# Nanobody mutations at a proline loop of a bacterial PIG-L family deacetylase

A proline, with its rigid, nonpolar ring, marked the site examined on the target, a bacterial PIG-L family deacetylase. It followed a cysteine in a short loop between a helix and a strand. The binder was a 118-residue nanobody with three variable loops, CDR1, CDR2 and CDR3. All structures and binding effects described here were predicted computationally, and none was measured.

Target sequence: MLSSIARLFHRPNRQSAEGLCTLPVPLSLYEANRVLAFAPHPDDEVLGCGGTLSLLAKLCPVKVVLVTDGSGAGELPKGTAELRKSEFRQSLAVLGIEAFELWDLPDGAVTDSPDLGRRIATLLKNDSPDWVFAPSPSEYHRDHARIATAVDRQCRKCRHVEKLIFYEVWAPLQATHCVDVSSCWNQKMDALAKHATALRYGDYRAYMEGLNRYRSMYLPNCRYAEAFQVAKLR

Starting nanobody: EVQLQESGGGLVQAGGSLRLSCAASGSISSAYIMGWYRQAPGKQREVVAVIKRIGGTDYVDSVKGRFTISRDNAKNTVYLQMNSLKPEDTAVYYCNVVRGYGADSEEWGKGTLVTVSS

Co-folded model of the target and the binder:
Amino acid sequence: MLSSIARLFHRPNRQSAEGLCTLPVPLSLYEANRVLAFAPHPDDEVLGCGGTLSLLAKLCPVKVVLVTDGSGAGELPKGTAELRKSEFRQSLAVLGIEAFELWDLPDGAVTDSPDLGRRIATLLKNDSPDWVFAPSPSEYHRDHARIATAVDRQCRKCRHVEKLIFYEVWAPLQATHCVDVSSCWNQKMDALAKHATALRYGDYRAYMEGLNRYRSMYLPNCRYAEAFQVAKLR
Amino acid sequence: EVQLQESGGGLVQAGGSLRLSCAASGSISSAYIMGWYRQAPGKQREVVAVIKRIGGTDYVDSVKGRFTISRDNAKNTVYLQMNSLKPEDTAVYYCNVVRGYGADSEEWGKGTLVTVSS
Repeated sequence: MLSSIARLFHRPNRQSAEGLCTLPVPLSLYEANRVLAFAPHPDDEVLGCGGTLSLLAKLCPVKVVLVTDGSGAGELPKGTAELRKSEFRQSLAVLGIEAFELWDLPDGAVTDSPDLGRRIATLLKNDSPDWVFAPSPSEYHRDHARIATAVDRQCRKCRHVEKLIFYEVWAPLQATHCVDVSSCWNQKMDALAKHATALRYGDYRAYMEGLNRYRSMYLPNCRYAEAFQVAKLR
Repeated sequence: EVQLQESGGGLVQAGGSLRLSCAASGSISSAYIMGWYRQAPGKQREVVAVIKRIGGTDYVDSVKGRFTISRDNAKNTVYLQMNSLKPEDTAVYYCNVVRGYGADSEEWGKGTLVTVSS
């Protein structure tokens, strides 16, 4: 028993303890020159990457595309779509983001259609972003997963896109990178607070505090972090 | 809305120095990115140097250690100090300012010719 275990630990080609795990690494924000972020519903971009987008907005131009109207497929009161769009604009202002588009697709009815793909491709061509943020393809919400898949497909066809960066909202992802958002944590929380409609249906401040505290373990002297999966495009 | 005018180009022998200036008609203090680009005869326009509002600079590899970009917000001017010039640095040099996300928030100068003789 003990001699067999000792042989395992003294193998000539035994990996170091550091080679047994691959932890997320910091995402270098200074490399970004033009950022485009896709938000399936109002608030998703704040939840997944609000701190990171706030930091990026100080460094380069940032635009957010709101894909759906956030109406809850008729499960929410009438007028919710207009209220949520107003909250979205106020939230972006808190993040220091001035550029946005509203695509007004019905909440819960997103399909991975040729029309969606063409609209994404046209935007990528016209805007020429080098960094693109999208929800993860492994998201629990169907709209998130379908938008992520469509964005991924189109980004792989676009030479100007240097990084496609998946963020988490409902489903935690297997992170490759992270960003220390401790310095802008209050700005993220203030931006989230503008989404009063969403906050009636969930304690998202508490959820983000838990998640972003958990993700901070990868970085030294970090109180809050946002985690990302950076896609291999080339 | 902001107009850019480059100056400081000319003919110089290899190993020499030039300082390019880019004067803006309005404030550049809020510009996200300012930069110098160049276009040699028969080639595409390429980035030479950029400077970001929050102080970061970057250079194409062929000019690192020889060229320095700087900005003077009080004078609304961006500079490119070019040292140890080589014949392959011969090009029309353009100033660029990015003030926002859309294409109408980018401004380009008309260019200034730099000729480096061997």

Residues were numbered sequentially along each chain, without an antibody numbering scheme. Every mutation was in the nanobody, and each mutant was built on and compared with the best design so far. The starting design could not be placed on the target with confidence.

## CDR1

The mutant carrying Y32S and I33Q in CDR1 had a lower predicted affinity than the starting design. Two large, mostly nonpolar side chains had become polar ones. Neither design had a reliable binding mode, so no contacts could explain the difference, and both mutations were dropped.

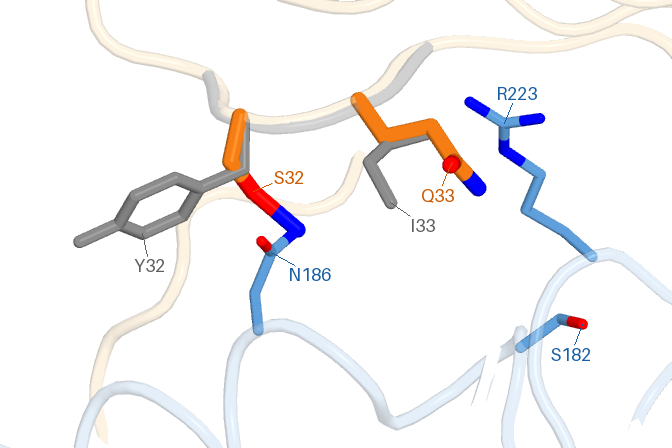
Y32S and I33Q near target Ser182, Asn186 and Arg223, with the old binder laid onto the new pose, old side chains in gray, new ones in orange and target residues in blue. Only one of the repeated predictions is pictured each time, with dashes for its possible hydrogen bonds; a bond that most other predictions lack is treated as absent in the text.

With Y32L alone, predicted affinity rose. The nanobody now took up a defined position, with its Leu32 against target Cys60 and Pro61. Leucine is nonpolar and more compact than tyrosine, which probably suited this small hydrophobic patch. The mutant became the best design so far.

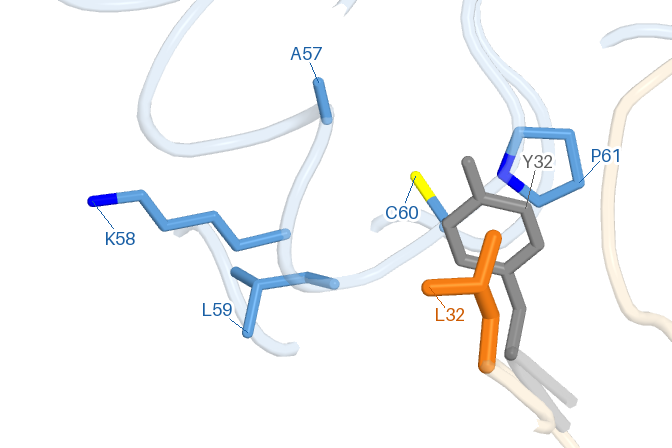
Y32L beside target Ala57, Lys58, Leu59, Cys60 and Pro61.

## CDR3 and the strands beside Pro61

Combining G100I and Y101W in CDR3 made the modelled interaction much weaker. Nanobody Gly100 had only grazed target Pro61. Nanobody Tyr101 had lain against target Arg34, Pro61, Val62, Lys63, Ala99 and Asp127, with a backbone hydrogen bond to Arg34 and another hydrogen bond to Asp127. The mutant had no dependable placement. A branched isoleucine may have crowded the loop or restricted a turn that glycine allowed, but the two mutations were not separated. Neither was carried forward.

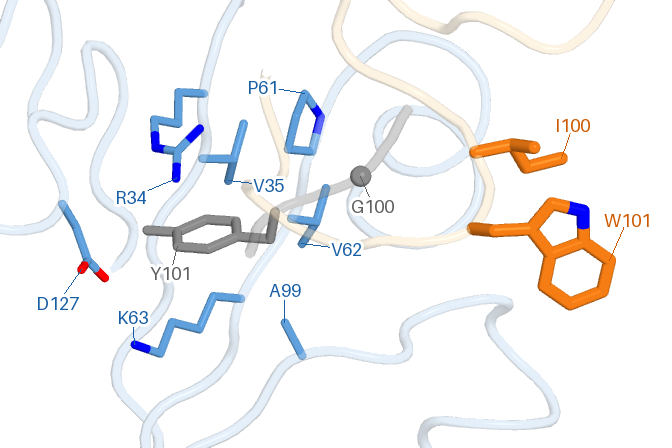
G100I and Y101W, laid onto the earlier design's pose, with target Arg34, Pro61, Lys63 and Asp127.

The predicted effect of V98A, also in CDR3, was positive. Valine had rested on target Pro61, whereas alanine only brushed Pro61 and Arg34. Elsewhere, nanobody Ile33 moved from target Cys60 to Pro61, nanobody Lys52 gained a hydrogen bond to target Asn33, and framework Gln44 reached target Lys125. Nanobody Leu32 lost contact with Pro61, and Tyr101 lost its backbone bond to Arg34. The benefit may therefore have come from a resettling of the whole interface. V98A was kept.

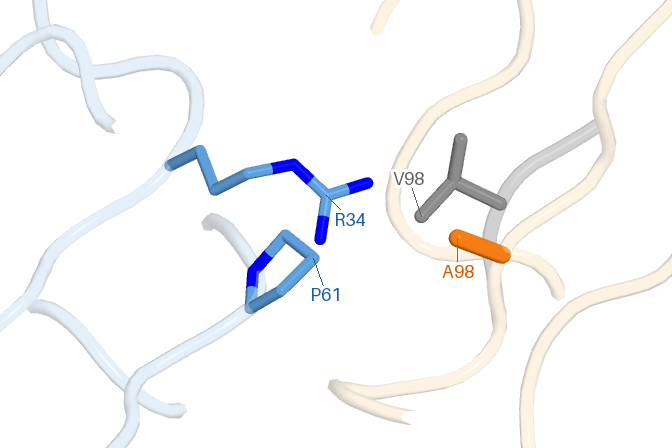
V98A next to target Arg34 and Pro61.

## CDR2 and its neighboring loops

Together, I33M, D58N and Y101W strengthened the modelled interaction. In CDR1, Met33 retained isoleucine's contacts with target Asn33 and Pro61 and added Cys60. In CDR2, Asn58 kept aspartate's hydrogen bond to target Asn33 and formed another to the backbone of target Tyr30, plausibly because an amide can donate as well as accept. In CDR3, Trp101 gave up tyrosine's hydrogen bond to target Asp127 but extended its packing to Val35.

Nanobody Val50 also met target Asn33, and nanobody Lys52 exchanged a bond to the Tyr30 backbone for one to the Leu59 backbone. The Gln44 contact disappeared, as did a bond from nanobody Arg53 to the backbone of target Lys58. No single mutation could be credited, although tryptophan was evidently acceptable with Gly100 in place. All three were retained.

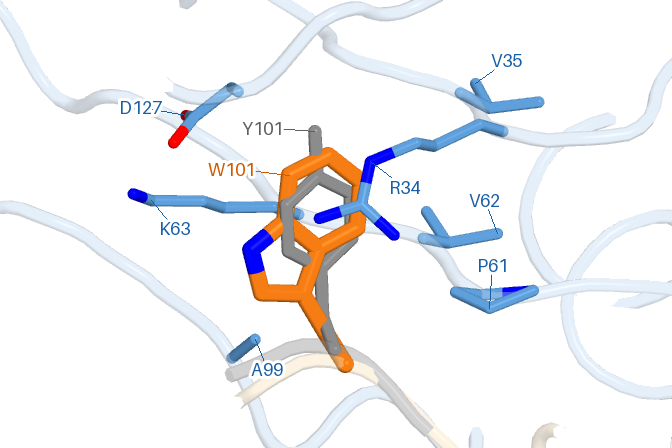
Y101W among target Arg34, Val35, Pro61, Val62, Lys63, Ala99 and Asp127.

For the mutant with L32F, I54L and G56S, predicted affinity fell sharply. Nanobody Leu32 had contacted target Lys58 and Cys60, Ile54 had sat against target Leu59, and Gly56 had lain just within reach of target Tyr30. The mutant could not be docked reliably. A bulkier ring, altered branching or the loss of a flexible glycine could each have disturbed the fit, and the set was discarded.

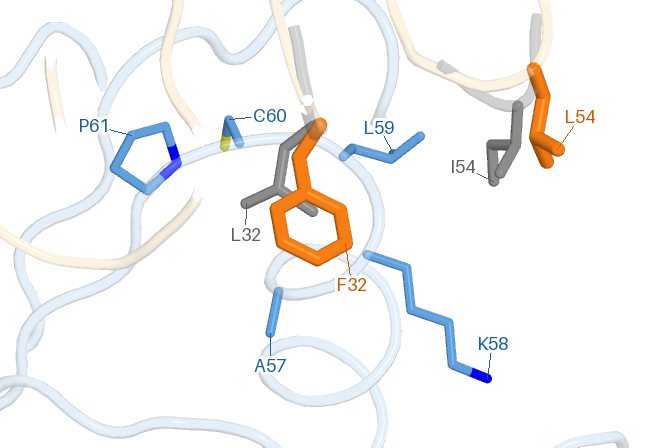
L32F and I54L, laid onto the earlier design's pose, with target Ala57 to Pro61.

V50Y, G55Y and W101Y jointly had a strongly negative predicted effect. No defined binding mode remained. Previously, nanobody Val50 had touched target Asn33, Gly55 had skimmed target Tyr30, and Trp101 had covered the surface around Pro61. Tyrosine had already been accommodated at position 101, so crowding by the new rings in CDR2 seemed the likelier cause. The best design so far was unchanged.

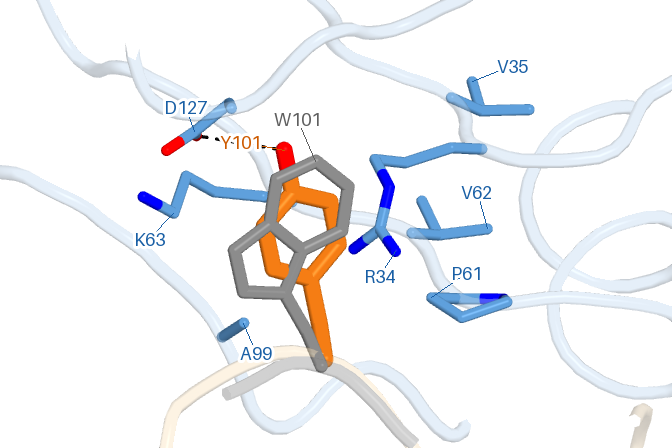
W101Y with target Arg34, Val35, Pro61, Val62, Lys63, Ala99 and Asp127.

## CDR3 and CDR1 around Pro61

Predicted affinity rose with the CDR3 pair A98V and S105E. The restored valine contacted target Pro61, as alanine had in the preceding design. Nanobody Ser105 had made no consistent contact, and Glu105 lay near target Glu98, a pairing of like charges that would normally be unfavorable. Nanobody Glu106 also lost a salt bridge to target Arg34. However, Trp101 gained a backbone hydrogen bond to Arg34 and reached target Leu36. Better seating of the tryptophan may have outweighed the electrostatic costs, but neither mutation could be credited individually. Both were carried forward.

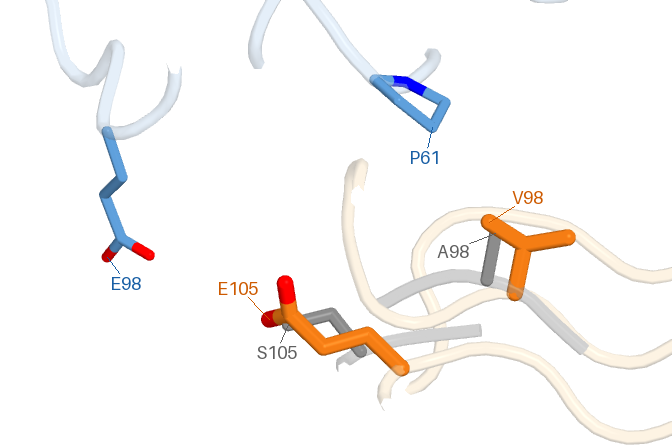
A98V and S105E with target Pro61 and Glu98.

M33S left predicted affinity essentially unchanged. Nanobody Met33 had spanned target Asn33, Cys60 and Pro61, while serine made only a glancing contact with Leu59. The methionine's packing thus appeared dispensable despite its central location. With no gain from the change, Met33 stayed.

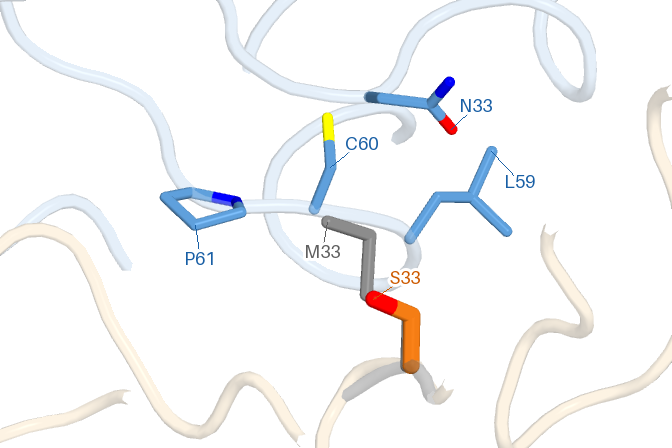
M33S near target Asn33, Leu59, Cys60 and Pro61.

The modelled interaction became far weaker with W101I. Nanobody Trp101 had covered target Arg34 to Leu36, Pro61 to Lys63, Ala99 and Asp127, and the mutant had no credible placement. Both tyrosine and tryptophan had occupied this surface, which suggested that it required a broad, flat ring and that hydrophobicity alone was insufficient. Tryptophan was retained.

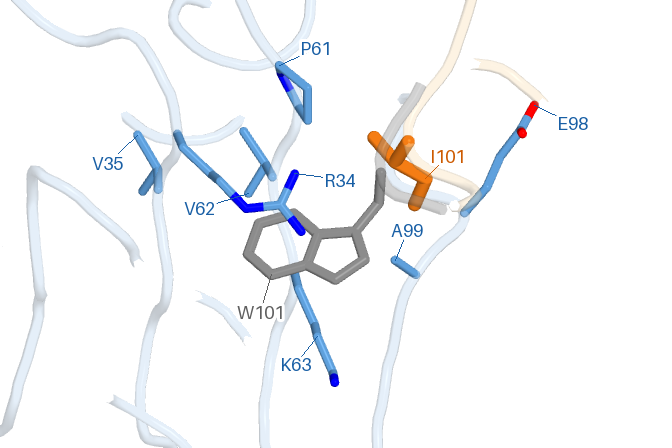
W101I, laid onto the earlier design's pose, with target Arg34, Val35, Pro61, Lys63 and Ala99.

L32G caused a large fall in predicted affinity. It removed the nanobody side chain that had rested on target Cys60 and Pro61, and the complex was no longer well defined. Glycine probably left the patch uncovered and may also have loosened CDR1. Together with the earlier gain over tyrosine, this pointed to a preference for a medium-sized aliphatic residue, and Leu32 was kept.

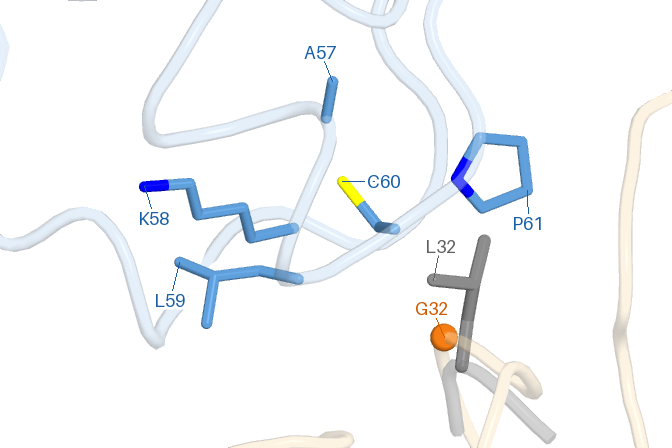
L32G beside target Ala57, Lys58, Leu59, Cys60 and Pro61.

## CDR2 along Tyr30 to Asn33

The predicted effect of G55T was strongly negative. Nanobody Gly55 had made only marginal contact with target Tyr30 and Leu59, yet the mutant could not be positioned with confidence. The site may have lacked room for a side chain, or the CDR2 turn may have needed backbone angles that favor glycine. Either would also fit the earlier mutant containing G55Y. Glycine stayed.

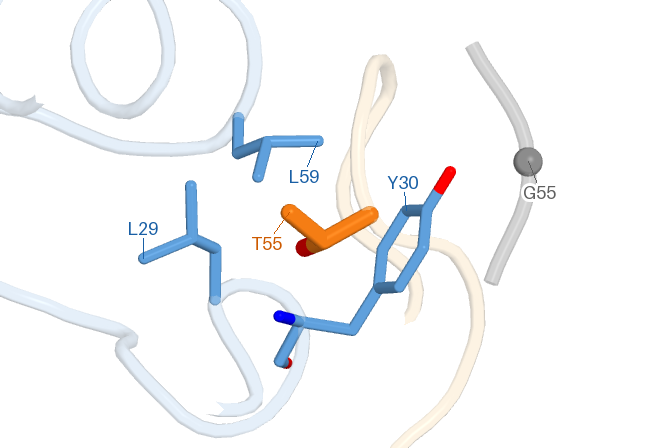
G55T, laid onto the earlier design's pose, with target Leu29, Tyr30 and Leu59.

Pairing M33K with K52R greatly weakened the modelled interaction. Nanobody Lys52 had lain against target Tyr30 and Leu59 while hydrogen bonding to Asn33 and to the backbones of Ala32 and Leu59. The mutant had no reliable binding mode. Arginine's wider head may not have fitted this arrangement, or lysine at nanobody position 33 may have buried a charge against target Cys60 and Pro61. Both mutations were dropped.

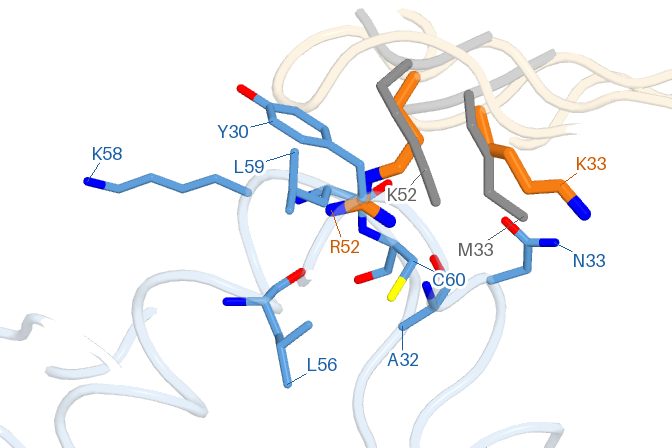
M33K and K52R, laid onto the earlier design's pose, with target Tyr30, Ala32, Asn33, Leu59 and Cys60.

With G56M and N58V, predicted affinity fell. Both new side chains packed against target Tyr30, which Gly56 had only grazed. Valine, however, could not reproduce the hydrogen bonds from nanobody Asn58 to target Asn33 and the Tyr30 backbone, and the contact with target Glu31 was lost. Nanobody Met33 also left Cys60 and Pro61, and Val50 left Asn33. The added nonpolar contact apparently did not make up for these losses, and the pair was not adopted.

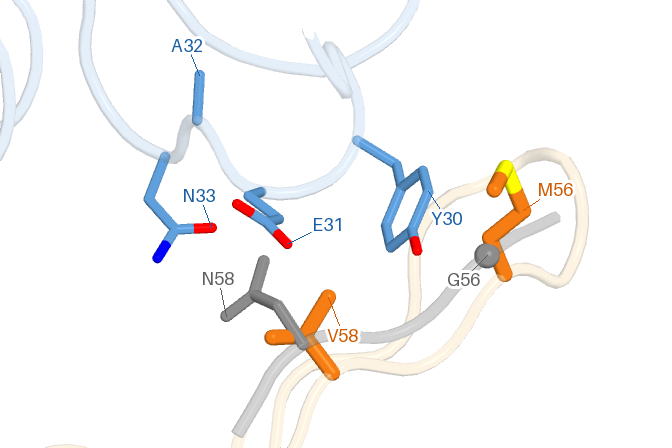
G56M and N58V along target Tyr30, Glu31, Ala32 and Asn33.

## The complete interface

The best design overall was the mutant obtained with A98V and S105E. It differed from the start by Y32L, I33M, D58N, Y101W and S105E. Its predicted affinity was far higher, and its interface was modelled with confidence.

Final nanobody: EVQLQESGGGLVQAGGSLRLSCAASGSISSALMMGWYRQAPGKQREVVAVIKRIGGTNYVDSVKGRFTISRDNAKNTVYLQMNSLKPEDTAVYYCNVVRGWGADEEEWGKGTLVTVSS

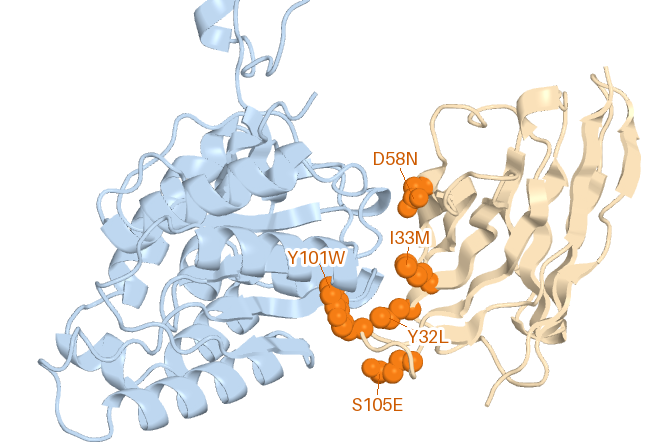
The whole final complex, with the target in pale blue, the nanobody in pale orange and side chains that differ from the start as orange spheres.

The predictions favored a large aromatic residue at nanobody position 101, across the strands beside target Pro61, and leucine at position 32, against Cys60 and Pro61. In CDR2, they favored keeping Lys52 and Asn58 as hydrogen-bond partners for target Asn33 and the nearby backbone, with Ile54 against target Lys58 and Leu59, although these positions were changed only in combination. Nanobody position 33 accepted methionine or serine, and position 98 accepted valine or alanine depending on context.

The clearest changes to avoid were isoleucine at nanobody position 101, glycine at 32 and threonine in place of Gly55. Mutants that enlarged Gly56, Gly100 or Val50 also had lower predicted affinity, always alongside other mutations. Overall, the models favored nonpolar cover around the target's proline, polar partners along Tyr30 to Asn33, and preservation of the glycines in the nanobody's CDR2 turn.